# Designing a minibinder for a DUF305 domain

A tryptophan stands out on this target's mostly helical binding site, amid leucine, methionine and isoleucine side chains, with charged residues around them. The target is a DUF305 domain-containing protein from an Actinomycetota bacterium, and the binder has 65 residues. All structures and binding effects here are computed, and none has been tested by experiment.

Target sequence: MRLRRLIAPTIALLPLVLSACSGHGAHGGAQPAATTETATGLGIDDDDVAFARGMIGHHQQAVEMADLALSPSAEASQTVRDLAVRIKAEQSPEIEQMTQWLVGWGQPVALADHDGHDMDKMTGMMTDEEMTQLAGAKGVGFDTLWLSLMIEHHRSAIEAASTAKTAGSDAGVIALADRIITS

Starting binder: RRSRRRRRFEFRLPDGTVFPFTVDPDDEDIDEQIERFLETYDLDANSSRIIFELLRAYLKILAAR

This is the structural model for those sequences.
Amino acid sequence: MRLRRLIAPTIALLPLVLSACSGHGAHGGAQPAATTETATGLGIDDDDVAFARGMIGHHQQAVEMADLALSPSAEASQTVRDLAVRIKAEQSPEIEQMTQWLVGWGQPVALADHDGHDMDKMTGMMTDEEMTQLAGAKGVGFDTLWLSLMIEHHRSAIEAASTAKTAGSDAGVIALADRIITS
Amino acid sequence: RRSRRRRRFEFRLPDGTVFPFTVDPDDEDIDEQIERFLETYDLDANSSRIIFELLRAYLKILAAR
């Protein structure tokens, strides 16, 4: 009877943010708590936030690439110009939607100048060197480079959306991820 | 130089990823070849998808050379 468990297991552990990501593929019915995992404390999933912020940057680059294709200096083919118009038309509204989510969640939308050192950049984005190379290309050389870069850029978006669809919790995020996968 | 009937292309991305793609000049439907390629890399290819159209445009440029 001398059990005075006065110490709360304050450190109960837990890197629950991390273990929540790795240990609970199915559910957490038994481990209820990990609920304080949200950075905002309002049931907002960190995976949803990371997806939205990373994908905004990813989409902004796609719009920039599309603008290069539409510039007269590129001398891009009509086929490439038509694809660029379609990409802008699809991705610009998605940027706005994800921006509204981050604002509504109380999360920073843009990478902060000093602490947002692009830590949320997604794999498969073009480097500054690649963007400079693209901006200097013309004609068939532009078309070839633009198409190869945009294919990888879109493939990486599909990959990230596939991860978010399985890891995310927000219904809007899951629906957008599904649209990106199928677009 | 390629004495084979098929034309081989390596679709190399800036990150060094290589997508080997062989175009069969005797195959009349490049779209079916693109669909198989996309399925191989888990890039589901339904009609009207942007990535399908990007690949189609790219392969048409390469085939015209």

Each trial makes its replacements in the baseline, the best design so far, and is compared with it.

## Helix 2 and the strands

Are E to N at position 53 and I to A at position 61 likely to strengthen binding? No, they probably weaken it greatly, and no reliable pose emerges. In the baseline's helix 2, E53 grazes the target's L83 and R86, while I61 rests against D143. Losing a negative charge near an arginine could matter, as could shortening I61.

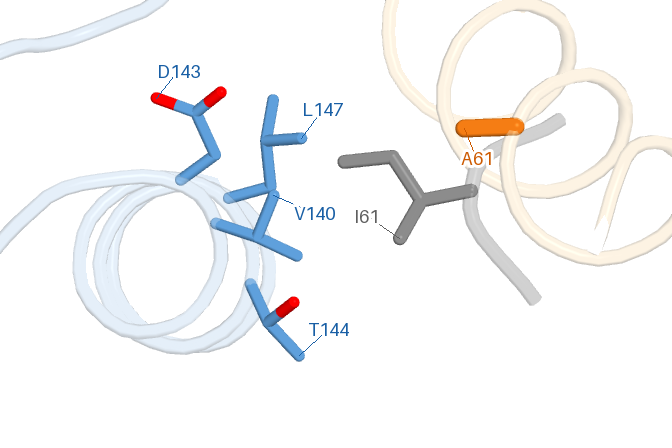
I to A at position 61 near target D143 and L147, overlaid on the baseline pose, with the old side chain gray, the new one orange and target residues blue. The close-ups each come from a single predicted structure, whose polar contacts are dashed; only those that persist from model to model count as bonds in the text.

Might F to Y at position 11 and F to K at position 19 be expected to impair binding? No, it should be similar, so the baseline stays. Y11 in strand 1 meets the target's I151 as F11 does, suggesting that either ring serves. Position 19 in strand 2 has no lasting target contact. The binder's R12 gains a salt bridge to E152 but also approaches the like-charged R155.

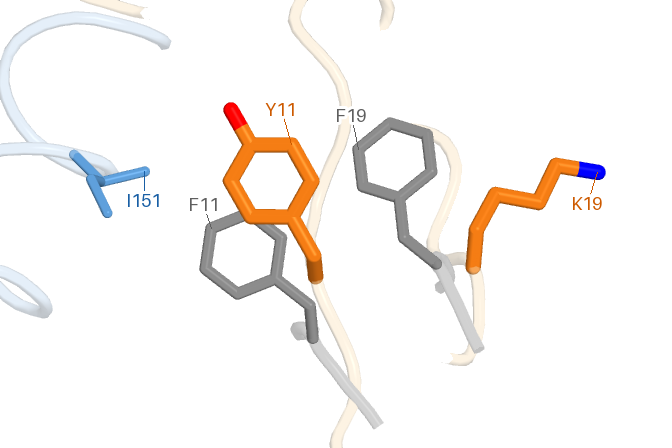
F to Y at position 11 and F to K at position 19, with target I151.

With L to S at position 54 and Y to S at position 58, is the binder predicted to be stronger or weaker? Much weaker, with no dependable pose. The baseline's L54 lies against target W146, M150 and I151, and its Y58 covers T144, L147, S148 and I151. Small, polar serines presumably leave this largely hydrophobic patch unfilled.

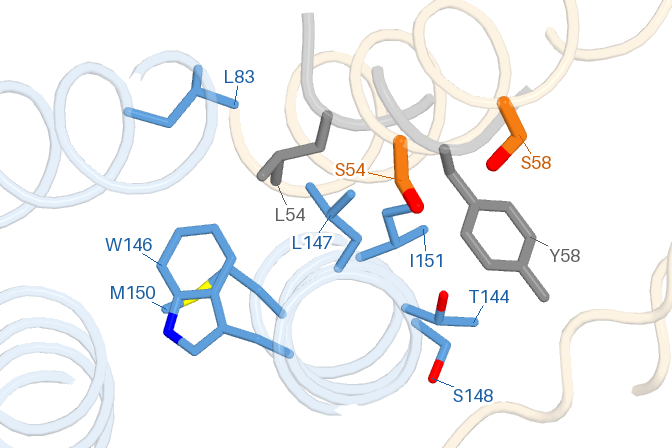
L to S at position 54 and Y to S at position 58, overlaid on the baseline pose near target W146, L147 and I151.

Do Q to A at position 33 and L to I at position 55 make predicted binding tighter or looser? Neither, and they are not kept. Position 33 in helix 1 makes no consistent target contact. I55 touches the target's I151 just as L55 does, so this spot seems to accept either branching pattern. The binder's P14 also reaches E152, without evident benefit.

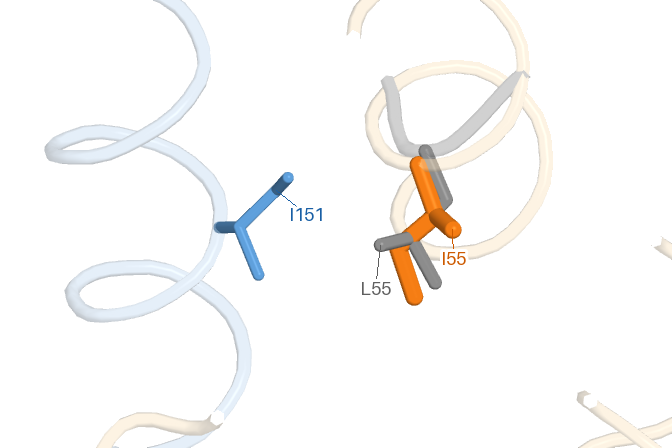
L to I at position 55, beside target I151.

Could L to I at position 54 and I to K at position 61 cost the binder some of its modeled grip? Yes, a great deal, and its placement becomes uncertain. Isoleucine branches closer to the backbone than leucine and may fit poorly against the target's W146 and M150. Lysine might in principle pair with D143, but nothing here shows that it does.

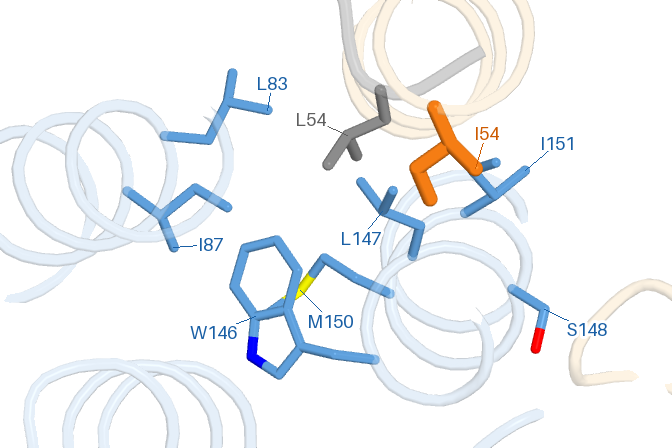
L to I at position 54, overlaid on the baseline pose near target W146, M150 and I151.

Are D to L at position 15 and L to D at position 54 predicted to strengthen or weaken binding? To weaken it severely, leaving no trustworthy pose. The baseline's D15 sits in a loop without steady target contact. Suspicion therefore falls on position 54, where burying a carboxylate against nonpolar side chains should be costly.

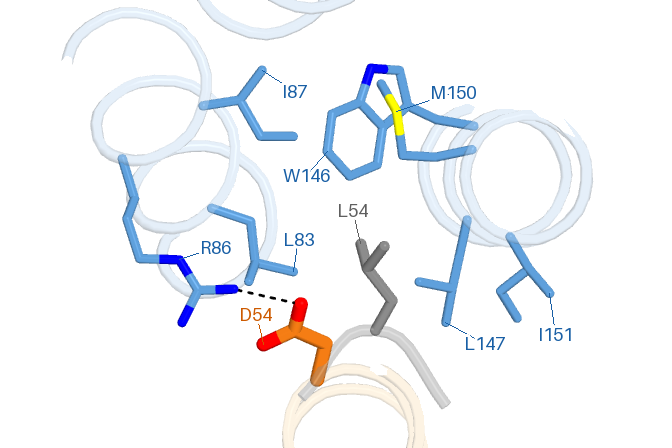
L to D at position 54, with target W146, M150 and I151.

Are I to V at position 50 and L to I at position 54 likely to improve binding? No, it is probably far weaker, and the model cannot place the binder with confidence. The baseline's I50 nestles against target R86, I87, E90 and S183, and valine offers less surface. Isoleucine at 54 has now fared badly with different partners, which suggests that shape matters there as well as hydrophobicity.

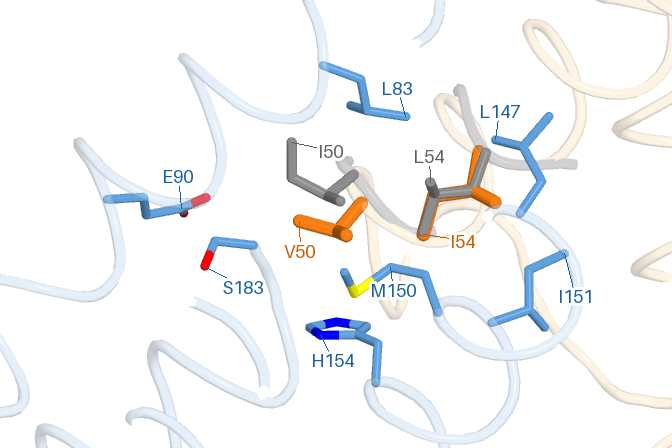
L to I at position 54 and I to V at position 50, with target E90, M150, I151 and S183.

Might L to I at position 13 and F to L at position 19 be expected to bind more poorly? No, binding should be about equal, and the baseline stands. Neither strand position holds a steady contact with the target before or after, which plausibly explains why these hydrophobic exchanges matter little.

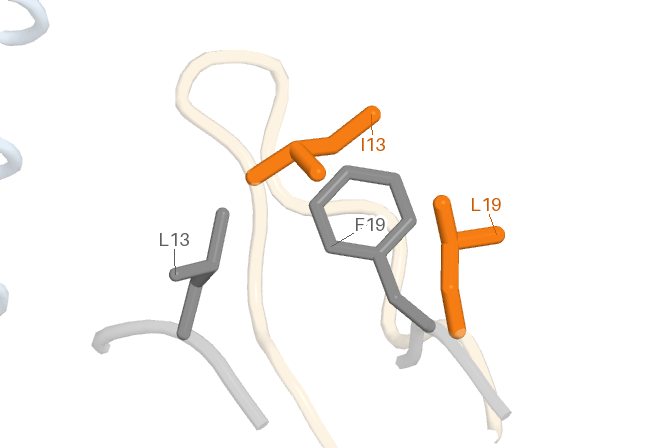
L to I at position 13 and F to L at position 19, with no target residue close enough to draw.

Do I to Y at position 50 and I to Y at position 61 give a stronger or weaker predicted binder? A weaker one. Y50 keeps the target's I87 and the backbone hydrogen bond with S183, but trades R86 and E90 for H154. Y61 leaves D143 for S77. The binder's L54 gains L83 while A57 loses L147, hinting that the bulky rings disturb how helix 2 sits.

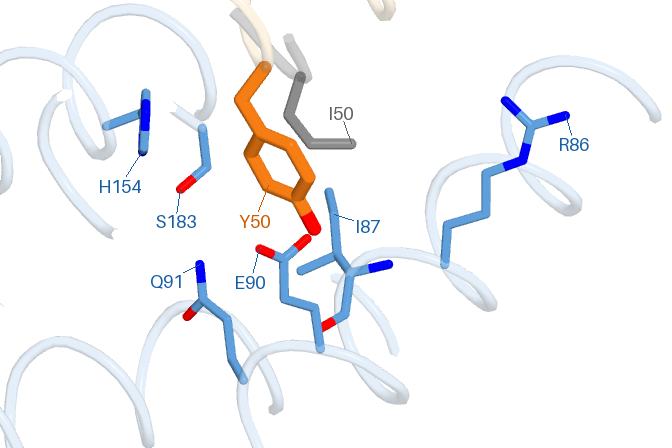
I to Y at position 50, with target R86, I87, H154 and S183.

Is binding expected to be more or less tight with D to E at position 15 and L to F at position 54? Far less tight, with no convincing pose. The loop replacement is mild and preserves charge. The likelier cause is the rigid phenyl ring, which may be too large for the space leucine occupies beside the target's W146 and M150.

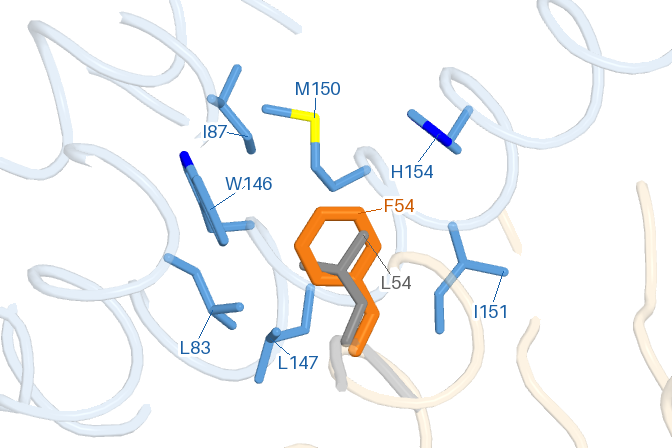
L to F at position 54, with target W146, M150 and I151.

Could F to R at position 11 and A to R at position 57 loosen the predicted grip? Yes, sharply, and no pose is reliable. The baseline's F11 and A57 contact the target's I151 and L147, respectively. Long, charged side chains seem ill suited to these nonpolar neighbors, though either replacement could be responsible.

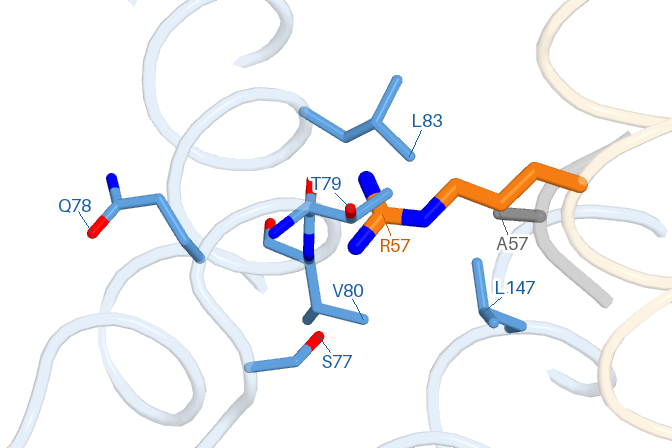
A to R at position 57, overlaid on the baseline pose near target T79, L83 and L147.

## The start of helix 2

Are S to G at position 48 and I to M at position 50 predicted to strengthen or weaken binding? To strengthen it, and this variant becomes the baseline. Loop residue 48 gives up its backbone hydrogen bond to the target's R86. M50 lies against R86, I87 and H154, without the earlier E90 and S183 contacts, and the binder's E53 now forms a salt bridge with R86. Flexible methionine and glycine may together let the helix settle more favorably.

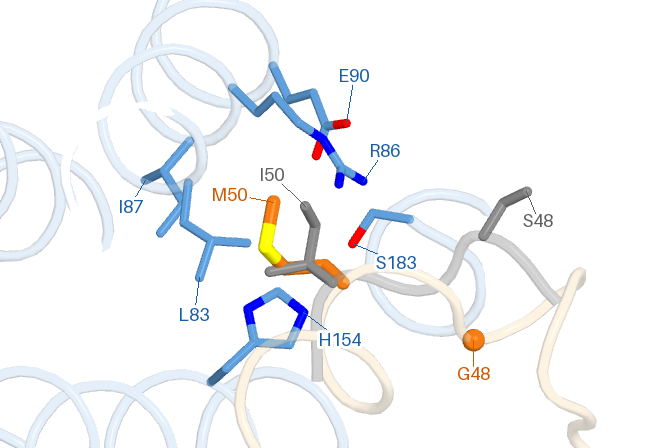
I to M at position 50 and S to G at position 48, with target R86, I87 and H154.

Are F to I at position 9 and I to L at position 51 likely to strengthen binding? Yes, likely, and both carry forward. Position 9 in strand 1 has no stable target contact either way. In this baseline I51 touches target I151, H154 and I158, whereas L51 touches H154 and R155. R155 loses the binder's P14 but gains contact with F37 and hydrogen bonds from Y41 and the R12 backbone. That closer engagement may explain the improvement.

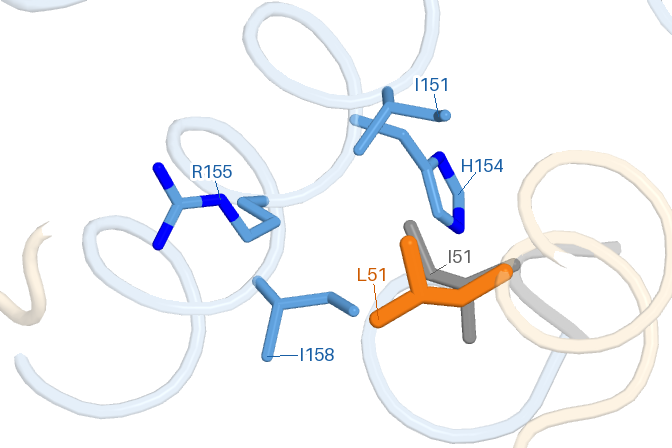
I to L at position 51, with target I151, H154, R155 and I158.

## Helix 1 and the loops

Might D to S at position 15 and Y to M at position 41 be expected to weaken binding? Yes, poorer binding is expected. Y41 in helix 1 hydrogen-bonds to the target's R155 and E159 and leans on I158. Methionine has no hydroxyl and merely rests on R155, which also loses the binder's R12 and F37. A new hydrogen bond from S15 to E152 apparently does not compensate.

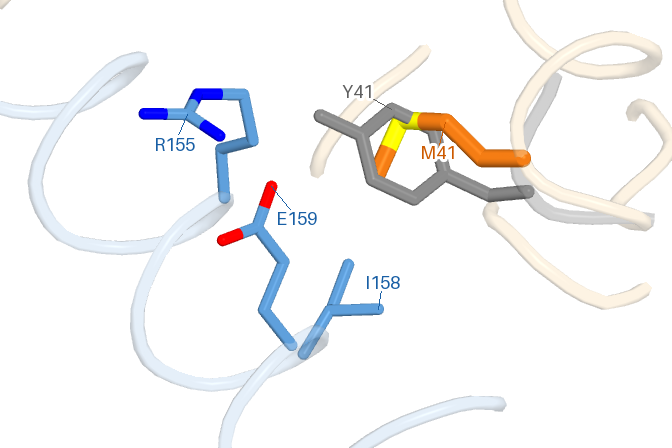
Y to M at position 41, with target R155, I158 and E159.

With R to Y at position 12 and L to Y at position 43, is the binder predicted to be stronger or weaker? Weaker. Position 12 loses its backbone hydrogen bond to the target's R155. Loop residue 43, previously brushing I158, I181 and T182, now only skims R155. The binder's F11, P14 and F37 also lose contacts, suggesting that this whole flank sits less well.

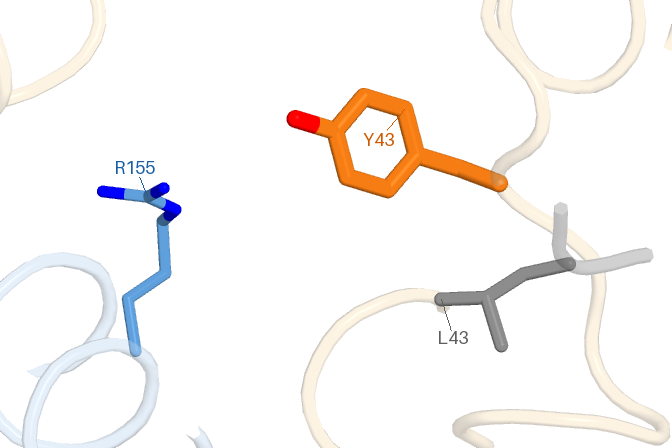
L to Y at position 43, beside target R155.

Do S to H at position 47 and I to V at position 61 make modeled binding tighter or looser? Looser. Loop residue 47 has only glancing target contact before and after. The shorter V61 leaves the target's D143 and just brushes V140, T144 and L147, perhaps holding the helix end less firmly. Farther away, the binder's R12 and F37 release R155.

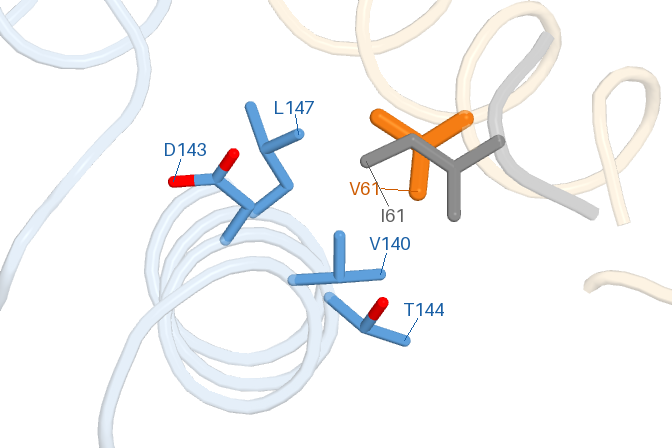
I to V at position 61, with target V140, D143, T144 and L147.

## The later turns of helix 2

Could L to A at position 13 and A to G at position 57 cost the binder predicted grip? Yes, a large amount, and the pose shifts. Position 13 touches the target only lightly in either form. G57 lacks the methyl group that A57 sets against the target's L147, and glycine tends to destabilize helices. Contacts from the binder's R12 and F37 to R155, and from P14 to E159, disappear.

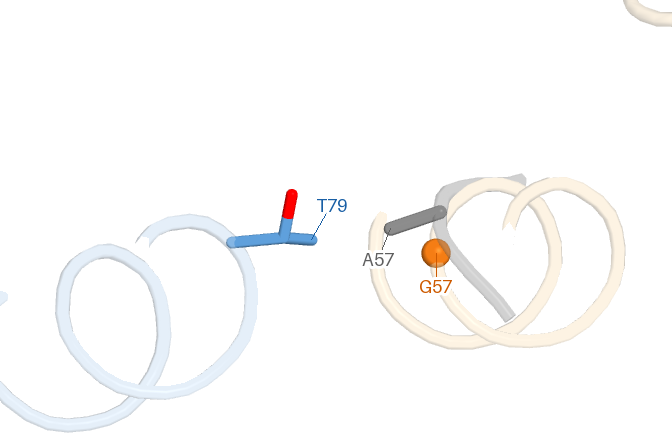
A to G at position 57, with target T79.

Are S to H at position 47 and Y to F at position 58 predicted to strengthen or weaken binding? To strengthen it, and both are kept. H47 now rests on the target's T182. F58 retains L147, S148 and I151 but leaves T144, and a ring without a hydroxyl may suit this mostly nonpolar surface. H47 also appears in the weaker V61 variant, so its own contribution is uncertain.

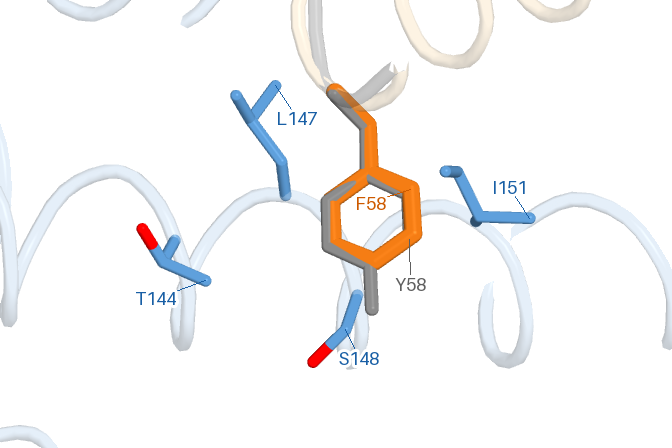
Y to F at position 58, with target T144, L147, S148 and I151.

## The whole interface

The best design overall carries I9, H47, G48, M50, L51 and F58. It has a confidently modeled interface and is predicted to bind far better than the starting binder.

Final binder: RRSRRRRRIEFRLPDGTVFPFTVDPDDEDIDEQIERFLETYDLDANHGRMLFELLRAFLKILAAR

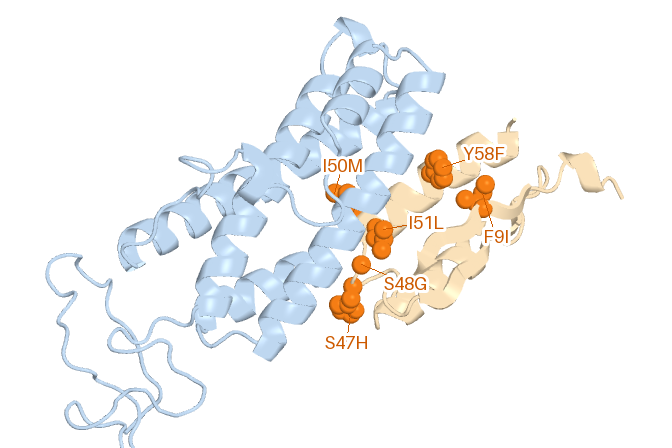
The final complex, with the target pale blue, the binder pale orange and side chains that differ from the start as orange spheres.

The predictions favor a hydrophobic face on helix 2, centered on L54 against the target's W146, M150, I151 and H154. Around it they favor flexible M50 by R86 and I87, L51 by R155 and I158, small A57 on L147, and F58 across L147, S148 and I151. Position 61 fares best as isoleucine beside D143. Against I151, binder position 11 accepts F or Y, and position 55 accepts L or I.

At the polar edges, the favored design pairs the binder's E53 with the target's R86. It surrounds R155 with F37, the R12 backbone and Y41, whose hydrogen bonding extends to E159.

Because replacements come in pairs, individual effects remain inferences. With that caution, the predictions favor avoiding S, D, I or F at position 54, R or G at 57, serine at 58, tyrosine at 50, and the loss of Y41's hydrogen bonds.